# Mutating a minibinder against a gluconate 2-dehydrogenase subunit 3 family protein

The target is a gluconate 2-dehydrogenase subunit 3 family protein from Acidobacteriota, or possibly one domain of it.

Target sequence: MKRRDLLKLGASVATTPALGIAQEHNHAAAGTAKPAAEWTPELFDDHQNQTVIALVDLIIPATDTPGAKAALVNRHMDHILGAAPEDEKTSFREGLWWVDGYAIRKPGKPFASCTAAEQTAILKTLDAGTDPDTGRGHKFFQTLKGMTSRIYYATEIGFNELNKGGRVPPTFGCQHPEHA

Starting minibinder: MLLEDVEEIDFIDADGFSIFVFKVNGKPFLVVVDDDGVYYYDYNDDSLTSDFNKEEIKELKKLYKKFQ

A model of the two together, with the target as the first chain:
Amino acid sequence: MKRRDLLKLGASVATTPALGIAQEHNHAAAGTAKPAAEWTPELFDDHQNQTVIALVDLIIPATDTPGAKAALVNRHMDHILGAAPEDEKTSFREGLWWVDGYAIRKPGKPFASCTAAEQTAILKTLDAGTDPDTGRGHKFFQTLKGMTSRIYYATEIGFNELNKGGRVPPTFGCQHPEHA
Amino acid sequence: MLLEDVEEIDFIDADGFSIFVFKVNGKPFLVVVDDDGVYYYDYNDDSLTSDFNKEEIKELKKLYKKFQ
């Protein structure tokens, strides 16, 4: 089994498995990135950006109209936070790490690597805020929902939806008709 | 251990569990500690393990206090 593997913070390096070495820092270059011609984050690293994309996509999803992902809310959020005071940057970054730490306990993967069903279940729990260990996650999620909504409706896409009579964005508590 | 290569470390106290976040060579790692155990995640290896021992947790706590 194990060797559990291998992993102390560097301890197992000596016999590095030669092959599964997609390692390195280079791997990002081949990743999922579309040629988004010139956008470069001011604050977010790659993982943080993917996590924010997943979060905003669940908060205002695409329906018969484009959602927060299509409106590039993550890029606007990066720009806004990049200009924010350091304690606000720190608080937001800690919220993203909190979400990952919560998800790593169950179901065992960081948030962005969870399935859509797992992500939805996590956010539903954070939105409810009733479990004893979710207080910080609840506060972070309330902040994130507010930011996502405000940014979305300031984009061209979101403004167009508002002019059509004000689409009410789904919240997590409202996505189930029979309501639990 | 090789914790001397840590460039930054944060601690998040999350009622019922704790999170250490640290970077080594620009890459993040998470250690999550709760009543049931210790979880370590390496984002480059996409692996989860509970191999952190009590001594390593103590070293992370000392390291965090030094960065304060």

Every structure and binding outcome here is computed, and none has been measured.

## Step 1: p.Asp15Glu

Q: Binder Asp15, in a loop, grazes target Pro132 and Asp133. What does a longer acid do?

A: Predicted binding is much weaker than for the starting design, which remains the reference. No reliable pose emerges. Glutamate may bring its negative charge too near target Asp133.

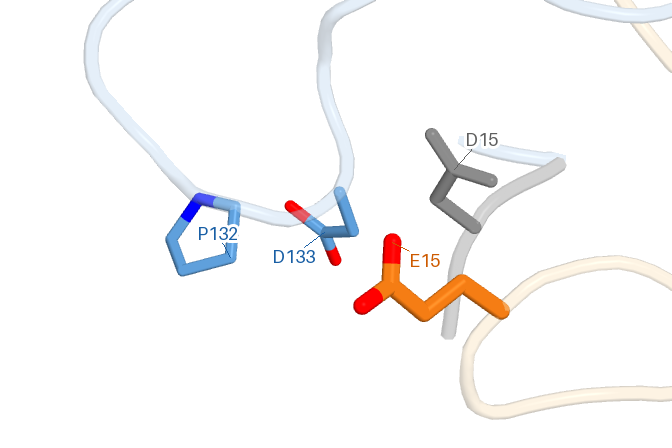
Binder p.Asp15Glu beside target Pro132 and Asp133, with the old side chain gray, the new one orange and target residues blue. Dashes in these pictures mark polar contacts in a single prediction; the text follows the consensus of the predictions, so the two can differ.

## Step 2: p.Phe17Asn + p.Tyr41Val

Q: Binder Phe17, in the same loop, rests against target Trp98, Tyr102, Arg105 and Asp133, while Tyr41 on strand 4 meets target Ile104 and Pro110. Can smaller residues stand in?

A: The pair makes predicted binding much weaker and leaves the pose uncertain. Removing two rings probably costs substantial packing, though their shares cannot be separated.

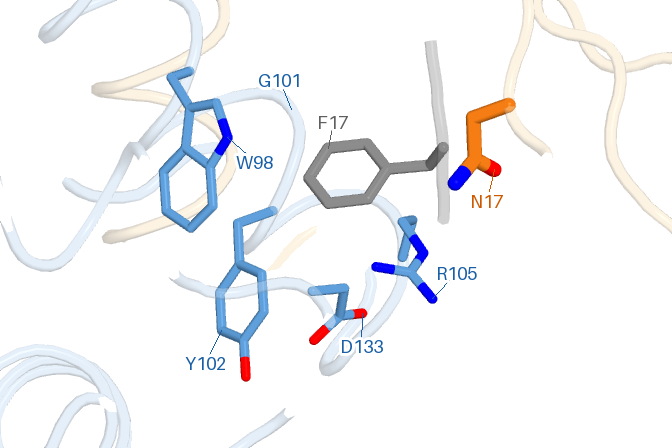
Binder p.Phe17Asn with target Trp98, Tyr102, Arg105 and Asp133.

## Step 3: p.Val21Leu

Q: On strand 2, binder Val21 touches target Trp97. How does leucine compare?

A: Predicted binding is weaker. The binder adopts another pose, in which Leu21 has no lasting target contact. Valine's compact, branched shape may suit this strand position better.

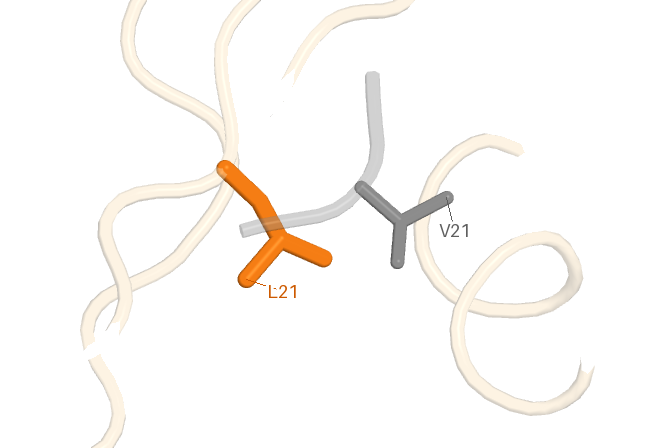
The p.Val21Leu site on the binder.

## Step 4: p.Val38Ile

Q: Binder Val38, on strand 4, makes no consistent target contact. Does an extra carbon matter?

A: It gives stronger predicted binding, and this variant becomes the reference. Ile38 also stays off the target, but binder Asp15 now leans on target Asp133, and binder Leu30 loses target Trp97. The benefit may be indirect, through packing within the binder.

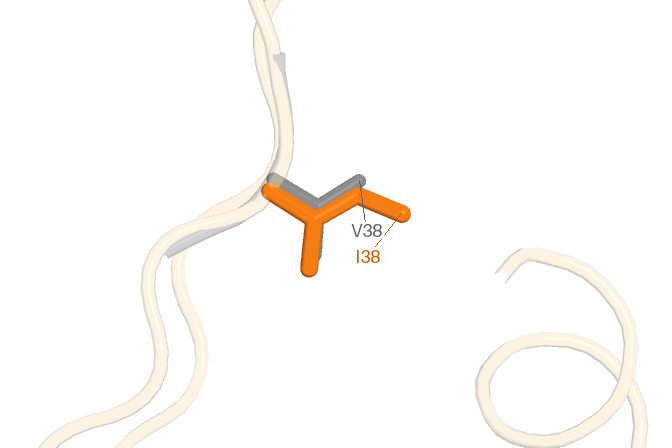
The p.Val38Ile site on the binder.

## Step 5: p.Phe17Tyr + p.Leu30Met

Q: Binder Phe17 lies among target Trp98, Tyr102, Arg105 and Asp133, and Leu30 on strand 3 covers target Asp100, Gly101 and Ile104. What follows from adding a hydroxyl to one and making the other more flexible?

A: Much weaker predicted binding follows, with no dependable pose. The hydroxyl may crowd the ring's site, but this step cannot single out either mutation.

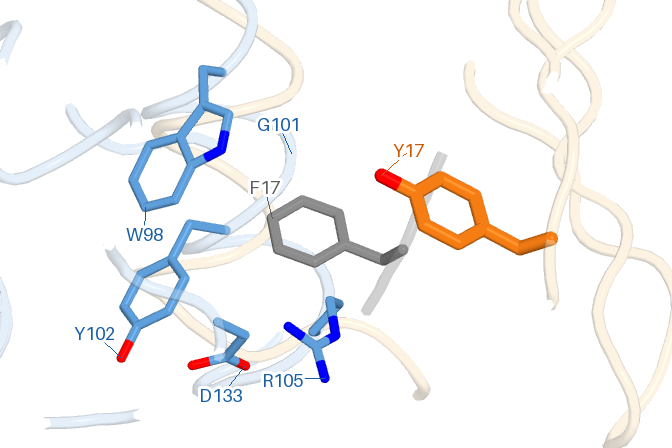
Binder p.Phe17Tyr with target Trp98, Tyr102, Arg105 and Asp133.

## Step 6: p.Phe67Leu

Q: Binder Phe67 sits in the terminal helix, without a regular target partner. What happens with leucine there?

A: Predicted binding becomes much weaker, and the pose changes. Leu67 has no such partner either, so direct contacts do not explain the loss. The ring may support the binder's own fold.

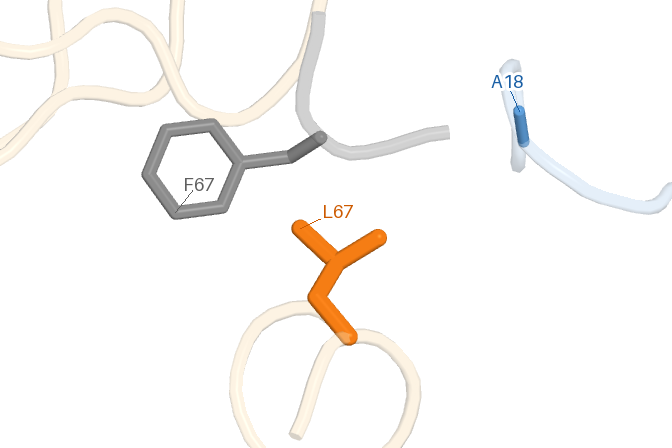
Binder p.Phe67Leu with target Ala18.

## Step 7: p.Leu48Gln

Q: Binder Leu48, on strand 5, lies against target Gly108. How does a polar side chain fare?

A: Predicted binding is essentially unchanged, and the reference keeps leucine. Gln48 makes the same contact, suggesting that this spot does not demand a hydrophobic residue.

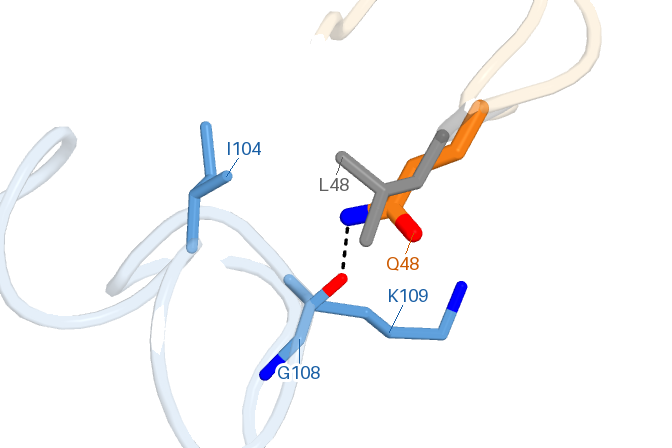
Binder p.Leu48Gln with target Ile104, Gly108 and Lys109.

## Step 8: p.Leu30Met + p.Tyr39Arg

Q: Binder Leu30 contacts target Asp100, Gly101 and Ile104, and Tyr39 on strand 4 contacts target Ile104 and Arg105. What do two long, flexible replacements do?

A: Together they make predicted binding stronger, and both enter the reference. Met30 touches target Trp97, Asp100 and Ile104, while binder Tyr43 gives up Trp97. Arg39 keeps tyrosine's partners, plausibly through the hydrocarbon part of its side chain. Neither mutation can be credited alone, but methionine's tolerance here casts suspicion on Tyr17 in step 5.

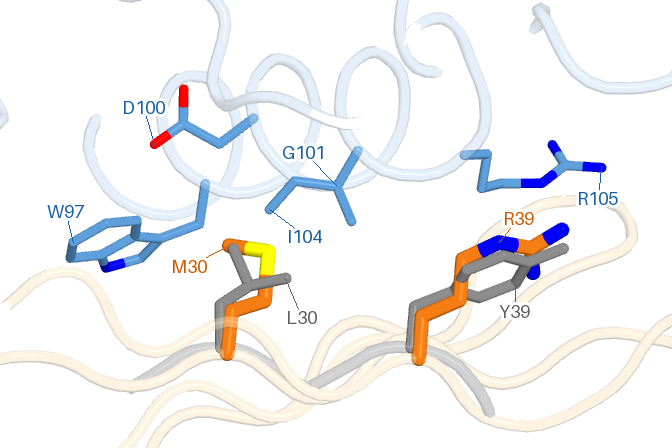
Binder p.Leu30Met + p.Tyr39Arg with target Trp97, Asp100, Gly101, Ile104 and Arg105.

## Step 9: p.Phe17Tyr + p.Val21Leu

Q: Binder Phe17 still meets target Trp98, Tyr102, Arg105 and Asp133, and Val21 meets target Trp97. What if both grow slightly?

A: Predicted binding is much weaker. The pose shifts, and although Leu21 holds on to Trp97, Tyr17 retains only Arg105. Binder Ala14 loses target Trp98, and binder Asp10 loses a salt bridge to target Arg93. The hydroxyl may displace the loop, though leucine was also unfavorable by itself.

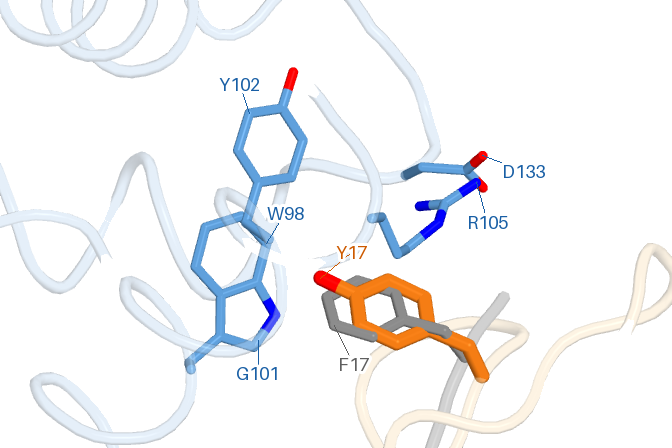
Binder p.Phe17Tyr with target Trp98, Tyr102, Arg105 and Asp133.

## Step 10: p.Asp46Leu

Q: Binder Asp46, on strand 5, has no persistent contact with the target. What does a hydrophobic replacement bring?

A: It brings weaker predicted binding. Leu46 finds no stable partner, so the contacts leave the result unexplained. Aspartate may help shape the adjoining binder loop.

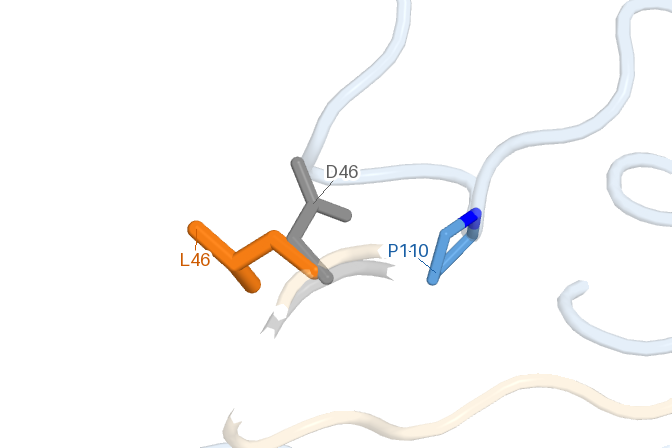
Binder p.Asp46Leu with target Pro110.

## Step 11: p.Pro28Leu + p.Tyr41Met

Q: Binder Pro28, on strand 3, does not consistently reach the target, while Tyr41 rests on target Ile104 and Pro110. How do leucine and methionine do?

A: Predicted binding ends up much weaker, without a trustworthy pose. Methionine may be a poor substitute for a flat ring against proline, but Leu28 could also contribute.

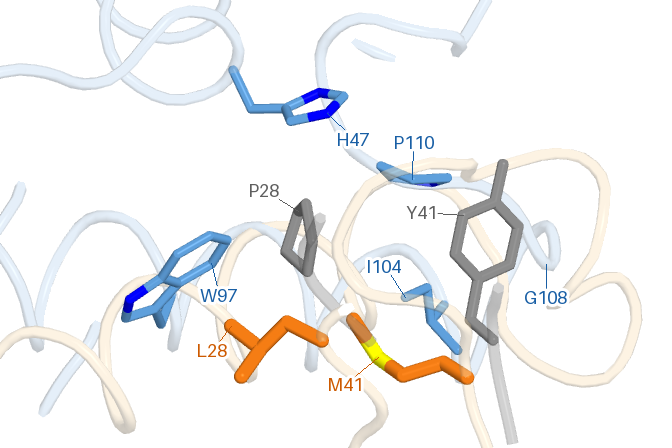
Binder p.Pro28Leu + p.Tyr41Met with target His47, Trp97, Ile104, Gly108 and Pro110.

## Step 12: p.Asp15Glu + p.Tyr41Asp

Q: Binder Asp15 touches target Asp133, and Tyr41 covers target Ile104 and Pro110. What happens with glutamate at the first and aspartate at the second?

A: The result is much weaker predicted binding and no well-defined pose. Glu15 alone did similar damage in step 1, so the cost of Asp41 is unknown, although a charge would be expected to suit these nonpolar partners poorly.

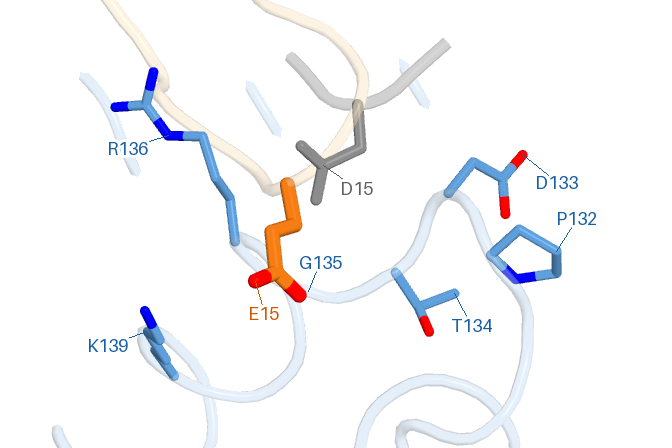
Binder p.Asp15Glu with target Pro132, Asp133, Arg136 and Lys139.

## Step 13: p.Pro28Gln

Q: Binder Pro28 has no steady partner on the target. What does glutamine change?

A: Predicted binding is stronger, and Gln28 joins the reference. It reaches target Trp97, adding packing that probably accounts for some of the gain. Replacing proline also supplies a backbone NH, which may favor the strand.

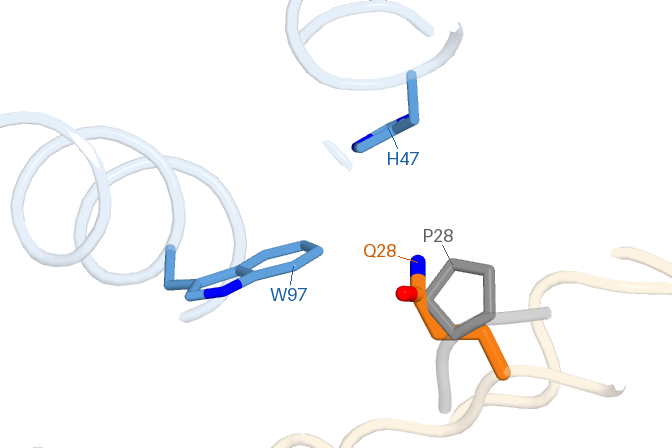
Binder p.Pro28Gln with target His47 and Trp97.

## Step 14: p.Ile19His + p.Arg39Thr

Q: Binder Ile19, on strand 2, sits over target Trp98 and Gly101. Binder Arg39 lies along target Ile104 and Arg105, close to the latter's positive charge. How do histidine and threonine compare?

A: With both in place, predicted binding is much weaker. His19 keeps isoleucine's partners, but Thr39 only brushes Ile104, and binder Phe17 loses target Asp133. A polar ring in a nonpolar spot, shorter reach at position 39, or both may be responsible.

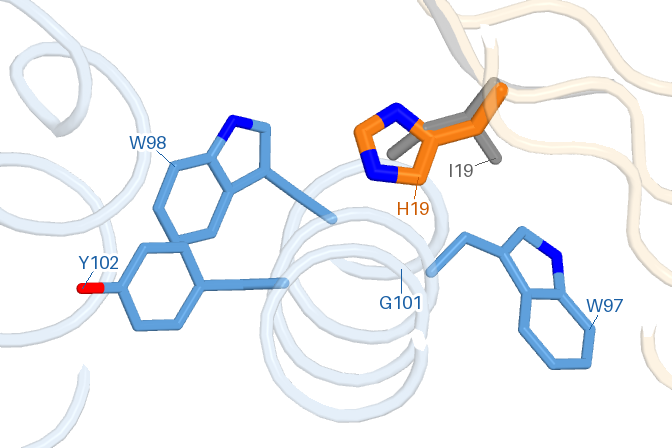
Binder p.Ile19His with target Trp97, Trp98, Gly101 and Tyr102.

## Step 15: p.Arg39His

Q: Binder Arg39 contacts target Ile104 and the like-charged Arg105. What does histidine do on its own?

A: Predicted binding stays about the same, so arginine remains in the reference. His39 touches only Arg105. Binder Asp34 gains packing against that arginine, while binder Val32 loses target Ile104. Reduced repulsion may offset the lost packing.

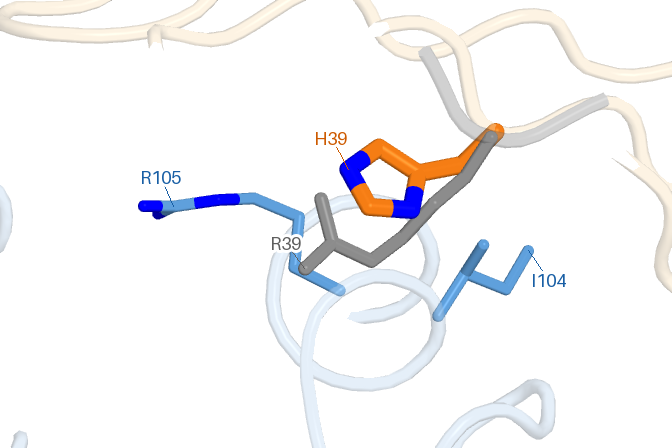
Binder p.Arg39His with target Ile104 and Arg105.

## Step 16: p.Asp13Leu

Q: Binder Asp13, on strand 1, hydrogen-bonds to target Arg136 through its backbone. Does its side chain matter?

A: Leucine gives weaker predicted binding and is not kept. The backbone bond survives, and binder Arg39's charge moves away from target Arg105, but binder Asp10 now approaches the like-charged target Glu94. That repulsion, or losing an acid near Arg136, may explain the decline.

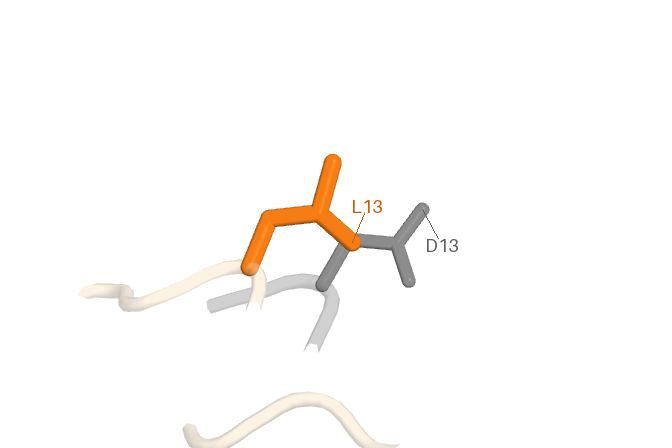
The p.Asp13Leu site on the binder.

## The resulting design

The best design is the reference from step 13, carrying p.Pro28Gln + p.Leu30Met + p.Val38Ile + p.Tyr39Arg. Its predicted binding is much stronger than the starting design's, and its interface is modelled with confidence.

Final sequence: MLLEDVEEIDFIDADGFSIFVFKVNGKQFMVVVDDDGIRYYDYNDDSLTSDFNKEEIKELKKLYKKFQ

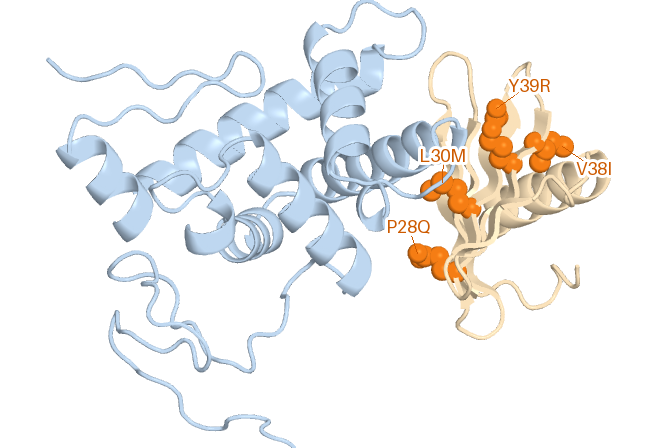
The final complex, with the target pale blue, the binder pale orange and side chains that differ from the start shown as orange spheres.

## What this target wants from a binder

The predictions favor a largely nonpolar sheet laid across the target helix bearing Trp97, Trp98, Gly101 and Ile104. Binder Ile12, Val21, Gln28 and Met30 surround Trp97, while Ile19 and Val32 cover Gly101. Compact valine is preferred to leucine at position 21, and glutamine to proline at 28.

Aromatic rings flank this patch: binder Phe17 against target Trp98 and Tyr102, and binder Tyr41 against target Ile104 and Pro110. Every variant replacing either has much weaker predicted binding, although neither was changed alone.

Polar contacts complete the modelled interface. Binder Asp10 and Asp34 form salt bridges with target Arg93 and Arg105, binder Tyr43 hydrogen-bonds to target Asp100, and the backbone of binder Asp13 bonds to target Arg136. Binder position 39 accepts arginine or histidine, and position 48 leucine or glutamine.

The predictions argue against lengthening binder Asp15 to glutamate beside target Asp133, and against leucine in place of binder Asp13 or Asp46. Even without direct target contact, they favor isoleucine at binder position 38 and keeping the ring of Phe67.